The target is an NPCBM/NEW2 domain-containing protein from Akkermansia, and the sequence here may be just one domain of it. Its binding site consists mostly of beta strands rich in hydrophobic residues, along with neighbouring loops and both ends of the chain.

Target sequence: MPRLFFAYDLDGRWKEFRADVGLPFGSRGSVKFSVYLDGRKLMESPVLKDGDSIPVKTAVEGGRKLEIRVDDAGDGNAADWGIIANGMLTR

The starting design is a 90-residue minibinder: DLDEVYLEFFDMSFLKDFPGFIPHAKITLKEVSDDTIEHDVTITVTDKNGNELGRAFLDLIMKNSEKDAKKFSKIVKKTMKELAEELLNQ

Structure prediction before any mutation:
């Protein structure tokens, strides 16, 4: 199970999802982000650590359910804070 | 019709106080006007095995702006935290 999970019902009305994902400076743990569309994984971030930030830009055209999942990076440690910022759906 | 919708999220640090709970939010966006969006939100908290422990609902009509998206995210975070606190005290 992912540690945290957001789901958007897009109803086929959108073309693109974008956001920045990462961890704030001073973070002691690590996280991994995944984006799913209708149960199909569209992207998986590398392991992100202290101060890392990457852009996410995924096509969602025709999609109905967008999920953003945040997991620990398999290290078993509990500091699974993720930041998702600057989120936007466009069409 | 809106060409873009601001989505804002929140810092998850509060989850360290609830190490057996996995919250998630399901959000439906409905256009109300040229500058407003209704957010229909179902928040659930599960255990690590996926068993539902509780849920909460929000229905919020907000302006489609960075400012209001941040307000929305704060309300969702507060609601998740309150639900988790309620469940912990059962």
């Amino acid at each position: 199970m992912p540690r945290l999970f957001f789901a958007y019902d897009l109803d086929g009305r959108w073309k693109e999802f974008r956001a920045d994902v990462g961890l704030p400076f001073g973070s002691r743990g690590s996280v991994k982000f995944s984006v799913y569309l209708d149960g199909r994984k569209l992207m998986e971030s590398p392991v992100l650590k202290d101060g890392d930030s990457i852009p996410v830009k995924t096509a969602v055209e025709g999609g109905r359910k967008l999920e953003i999942r945040v997991d620990d990076a398999g290290d078993g440690n509990a500091a699974d804070w993720g930041i998702i910022a600057n989120g936007m759906l466009t069409r | 019709d809106l060409d873009e919708v601001y989505l804002e999220f929140f810092d998850m640090s509060f989850l360290k106080d609830f190490p057996g709970f996995i919250p998630h939010a399901k959000i439906t966006l409905k256009e109300v006007s040229d500058d407003t969006i209704e957010h229909d939100v179902t928040i659930t908290v599960t255990d690590k095995n996926g068993n539902e422990l509780g849920r909460a609902f929000l229905d919020l009509i907000m302006k489609n702006s960075e400012k209001d998206a941040k307000k929305f995210s704060k309300i969702v975070k507060k609601t998740m935290k309150e639900l988790a606190e309620e469940l912990l005290n059962q």

The binder's first strand pairs with the target's backbone around G87 and L89, while its second runs along the target's F5 to D9. Each candidate mutates the binder and is compared with the parent sequence, the best design up to that point. All structures and binding outcomes here come from computation, not measurement.

What does F14L do in the binder's first helix, where the phenylalanine makes no steady contact with the target?

Result: Predicted affinity is essentially unchanged. Leucine also stays out of the interface, which probably explains the tolerance.

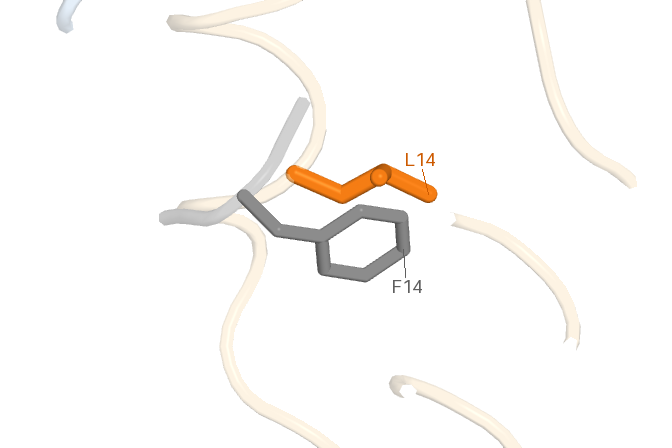
F14L has no target residue near enough to draw; close-ups show the old side chain in gray, the new in orange and target residues in blue. The close-ups each come from a single predicted structure, whose polar contacts are dashed; some don't hold up in repeat predictions, and the text doesn't count them.

In the same helix, K16 rests against the target's W81. How does K16Y fare?

Result: The predicted effect is neutral. Tyrosine only grazes W81, so the two aromatic rings make little use of each other.

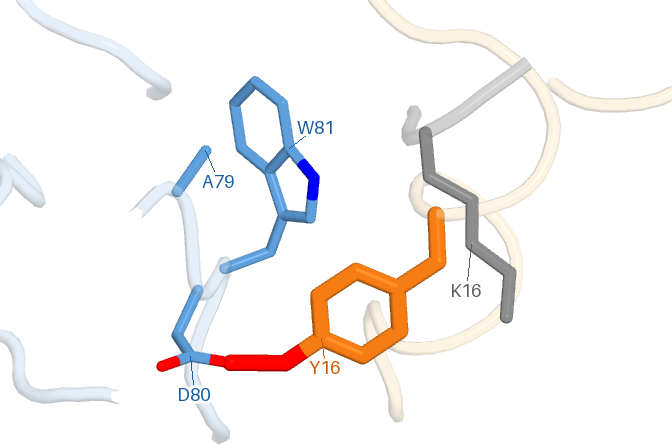
K16Y beside the target's A79, D80 and W81.

What about E4Y, in the first strand, where glutamate lies against the target's M88?

Result: The candidate is level with its parent by the score. Tyrosine keeps M88 and reaches the target's T90, but the extra contact brings no clear gain.

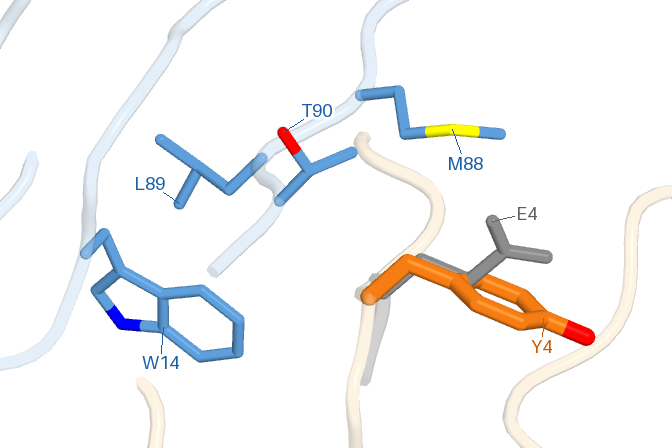
E4Y with the target's W14, M88, L89 and T90.

Loop residue D3 forms a backbone hydrogen bond with the target's R91. Does D3E change anything?

Result: Predicted affinity holds steady. The bond survives, as expected for one that does not involve the side chain.

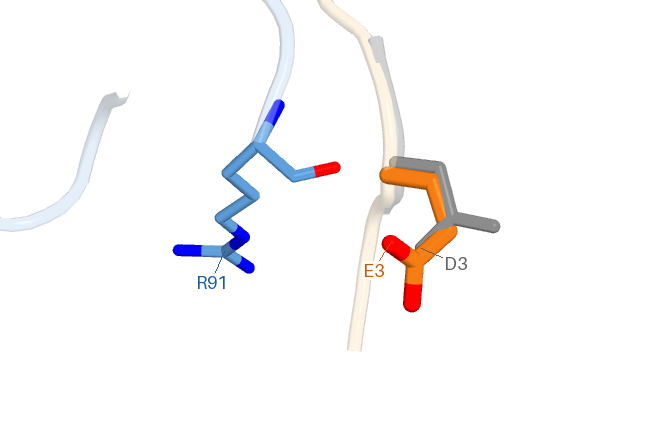
D3E next to the target's R91.

The binder's first residue only brushes the target's R91. What happens with D1S?

Result: Binding is predicted to stay about the same. Serine is just as peripheral, suggesting that the negative charge contributes little here.

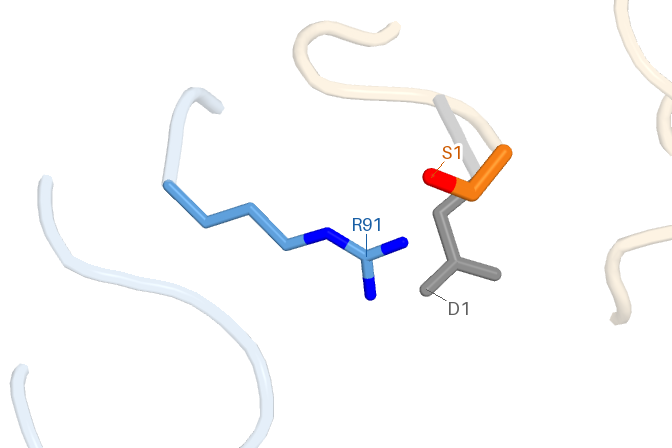
D1S near the target's R91.

Y6, in the first strand, packs against the target's M88. What is the effect of Y6Q?

Result: Predicted affinity hardly moves. Glutamine makes only glancing contact with the target's G87 and M88, so this parent appears able to do without the ring.

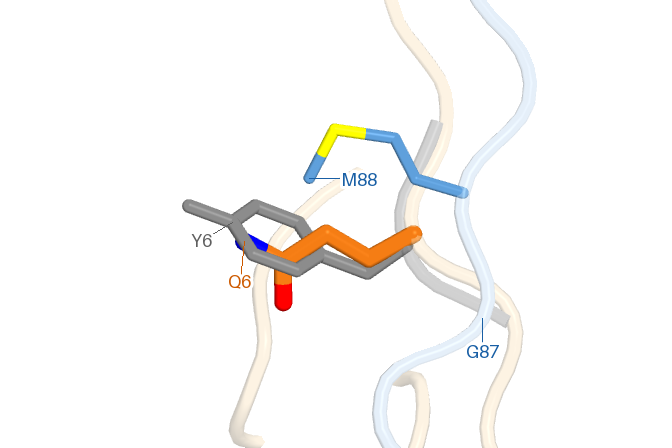
Y6Q with the target's G87 and M88.

In the second strand, L29 leans on the target's Y8. How does L29M compare?

Result: The score does not separate the two. Methionine keeps the Y8 contact, and either hydrophobic side chain seems to serve.

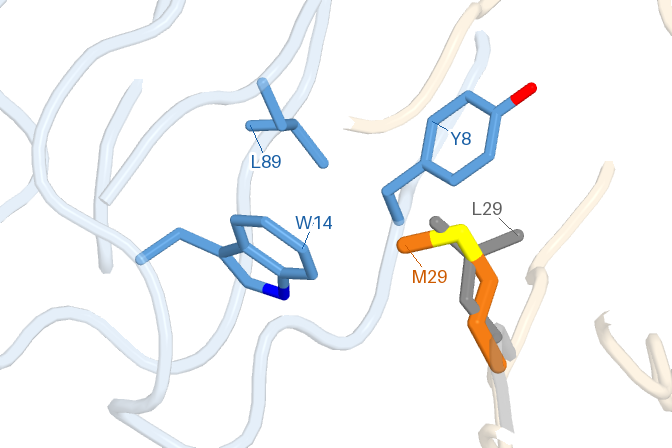
L29M among the target's Y8, W14 and L89.

Nearby I27 also touches the target's Y8, and its backbone bonds to the target's A7 and D9. What does I27L do?

Result: Again the predicted effect is neutral. Leucine preserves these interactions and adds contact with the target's F6, without evident benefit. The starting design is still the parent sequence.

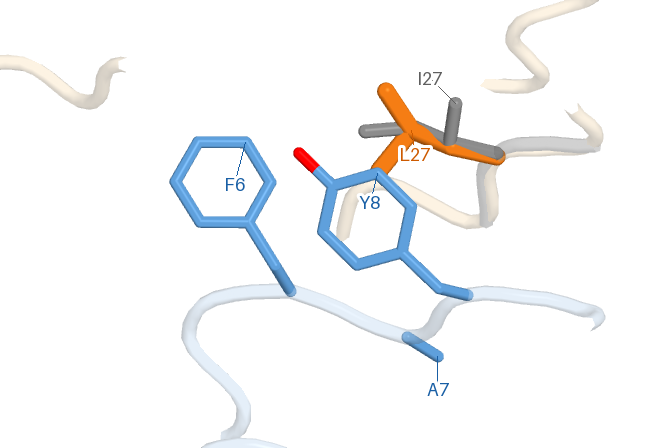
I27L alongside the target's F6, A7 and Y8.

F9, in the first strand, sits against the target's F6, Y8 and I84. What happens when F9Y adds a hydroxyl?

Result: Predicted affinity rises sharply, and this candidate becomes the parent sequence. Tyrosine leaves those partners for the target's I83 and A85. The binder's F10 now packs against the target's I84 and forms a backbone hydrogen bond with it, while the binder's D11 meets the target's I83. The polar hydroxyl may disfavor the old, greasy location, encouraging an arrangement with better strand pairing.

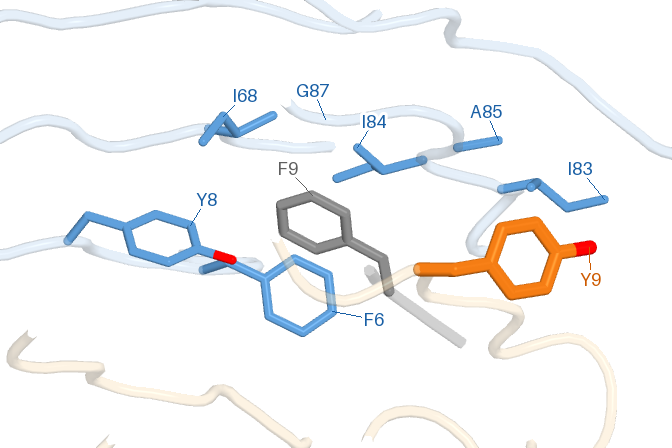
F9Y with the target's F6, Y8, I68, I83, I84, A85 and G87.

In this parent, Y6 still lies against the target's M88. How does Y6A fare?

Result: The predicted effect is strongly negative. Alanine scarcely reaches the target's G87 and M88. The binder's E8 also loses a hydrogen bond to the target's Y8, and its F10 and M12 lose packing against the target's I84 and F6, respectively. Since glutamine was tolerated earlier, the lost M88 contact alone is an incomplete explanation. Alanine may support the strand less well, or this parent may be more sensitive.

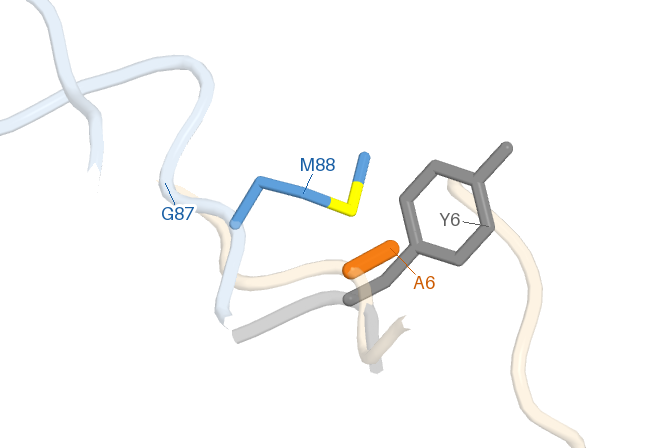
Y6A beside the target's G87 and M88.

Next door, V5 packs against the target's W14 and pairs with the backbone of its L89. What does V5D do?

Result: Predicted affinity falls steeply. The model cannot place the binder with confidence, so no new contacts can be described. Aspartate is a poor strand former and puts a charge against a tryptophan, both plausible reasons.

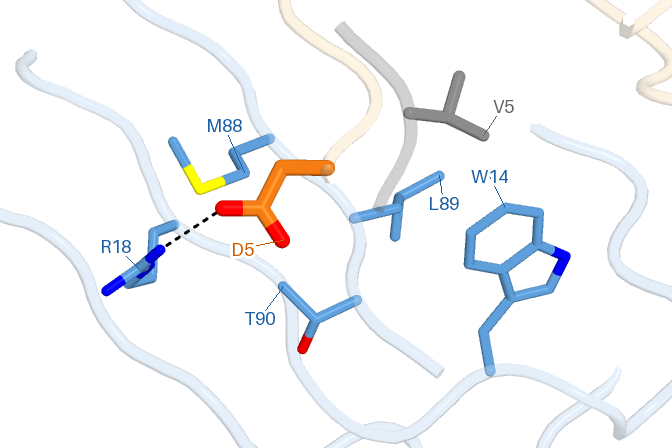
V5D with the target's W14, R18, M88, L89 and T90.

E31, in the second strand, makes a salt bridge with the target's R91. What follows from shortening it with E31D?

Result: The mutation is predicted to weaken binding greatly. Aspartate has no stable target contact, probably because it cannot reach R91. The binder's F10 also loses its packing against the target's I84, and a new contact between the binder's V32 and the target's W14 does not compensate.

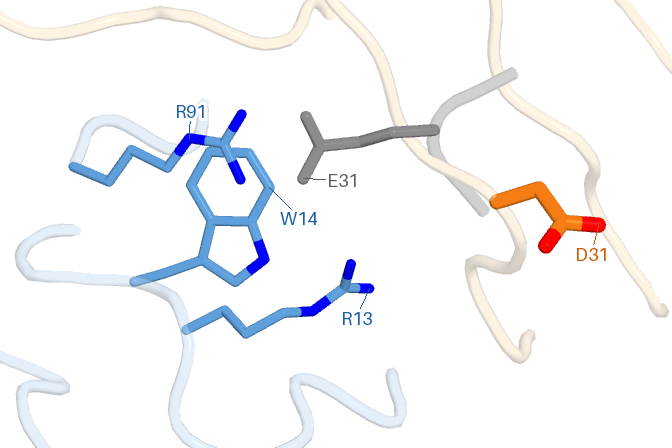
E31D near the target's R13, W14 and R91.

Toward the other end of that strand, P23 lightly touches the target's L4 and F5. How does P23F compare?

Result: Predicted affinity increases, making F9Y/P23F the parent sequence. F23 forms backbone hydrogen bonds with the target's R3 and F5. Proline has no backbone NH to donate, so its removal may matter more than the new ring. The binder's M12 also gains packing against the target's V70, G82 and I84, although its F10, D11 and L15 give up contacts.

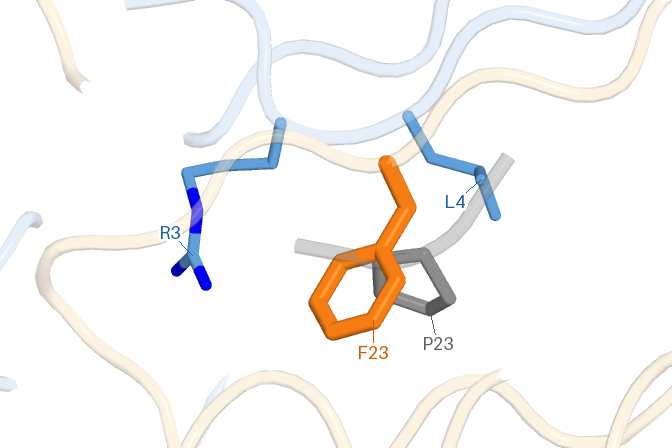
P23F beside the target's R3 and L4.

E31 still forms its salt bridge with the target's R91. What does reversing the charge with E31R do?

Result: The candidate is inferior by the score. Arginine puts a positive charge close to R91, likely replacing attraction with repulsion. The binder's D3 picks up a salt bridge to R91, but that does not make up the difference.

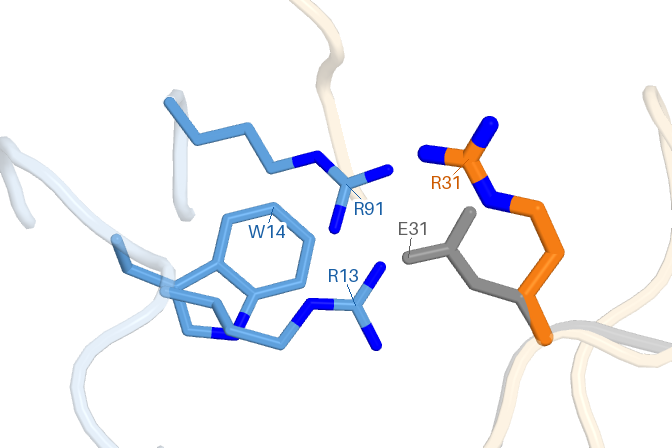
E31R near the target's R13, W14 and R91.

With E4 still against the target's M88, how does E4Y behave in the current parent?

Result: There is no appreciable change in predicted affinity. Tyrosine again covers the target's M88 and T90, and glutamate stays in the parent.

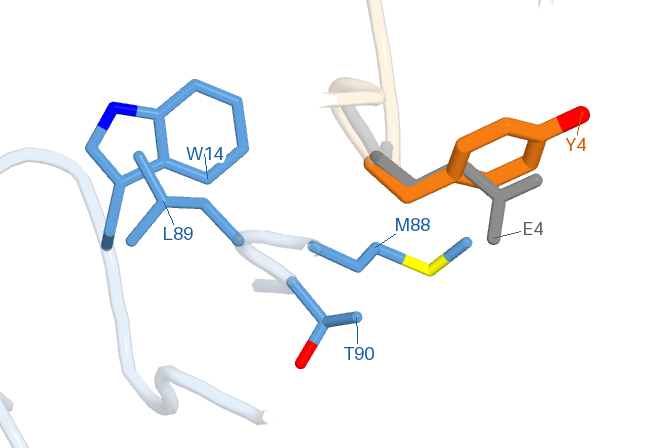
E4Y in the F9Y/P23F parent, with the target's W14, M88, L89 and T90.

Loop residue M12 nestles among the target's L4, F6, V70, G82 and I84, and bonds to the G82 backbone. What is the effect of M12F?

Result: Predicted binding is much as before. Phenylalanine retains all of this and adds the target's F33 and I83. The pocket seems to accept a ring, but methionine may already fill it adequately.

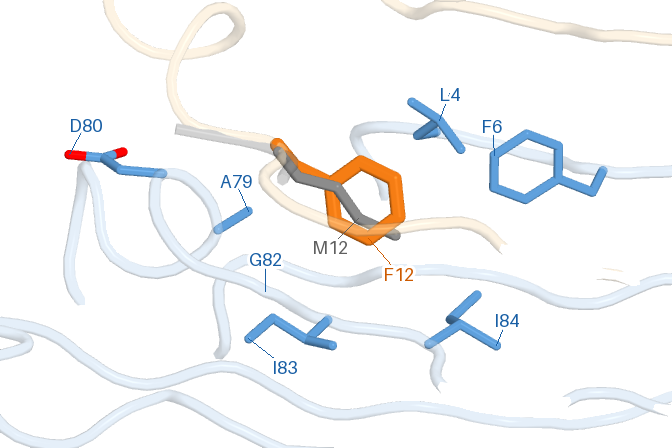
M12F among the target's L4, F6, A79, D80, G82, I83 and I84.

In this parent, first-strand residue E8 has no lasting contact with the target. What happens with E8M?

Result: The mutation is predicted to strengthen binding and is carried forward. Methionine packs against the target's F6, Y8 and I84, and forms a backbone hydrogen bond with its G87. This is the patch the binder's F9 originally occupied, and a flexible hydrophobic side chain probably suits it better than a charged one.

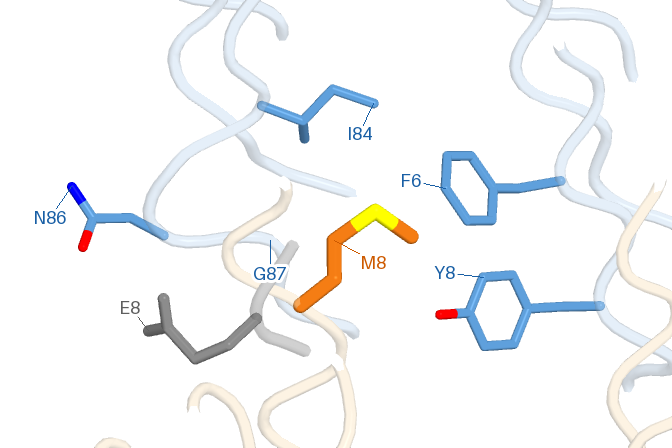
E8M with the target's F6, Y8, I84, N86 and G87.

E31 no longer holds a steady target contact in the new parent. What does E31D do here?

Result: The predicted effect is negligible, and glutamate is retained. Aspartate makes no steady contact either, while the binder's E4 gains a salt bridge with the target's R18. Shortening position 31 likely costs little when there is no salt bridge there to lose.

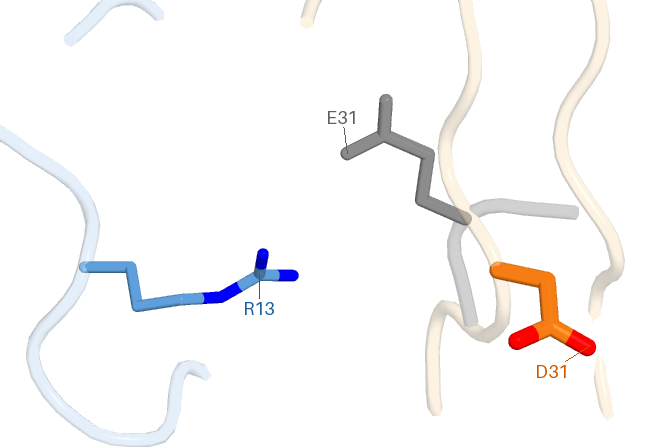
E31D near the target's R13.

The best design overall is E8M/F9Y/P23F, which is far superior to the starting design by the score and has a confidently predicted interface.

Final sequence: DLDEVYLMYFDMSFLKDFPGFIFHAKITLKEVSDDTIEHDVTITVTDKNGNELGRAFLDLIMKNSEKDAKKFSKIVKKTMKELAEELLNQ

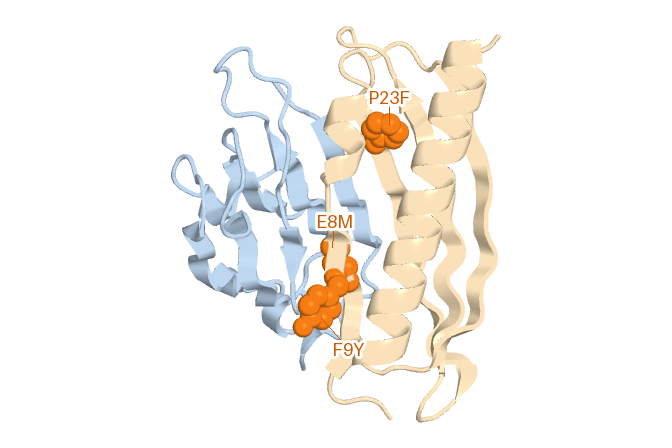
The final complex, with the target in pale blue, the binder in pale orange and the mutated side chains as orange spheres.

For this target, the predictions favor a binder that pairs with its strands on both sides of a hydrophobic patch. Binder positions 3, 5, 8, 10 and 12 bond to the target's backbone between G82 and R91, while 23, 25 and 27 pair with its R3 to D9 stretch. Position 23 does better with phenylalanine than proline, probably because its backbone can then donate a hydrogen bond.

Among side chains, the predictions favor tyrosine at 9 and methionine at 8, the latter covering the target's F6, Y8 and I84. Valine at 5 sits against the target's W14, and the unmutated L7 and F10 supply further hydrophobic packing. Methionine or phenylalanine serves at 12, isoleucine or leucine at 27, and leucine or methionine at 29.

The substitutions to avoid are aspartate at 5, alanine at 6, and aspartate or arginine at 31 wherever glutamate there forms a salt bridge with the target's R91. Extra contact alone, as at positions 4, 12 and 27, brings no clear predicted gain.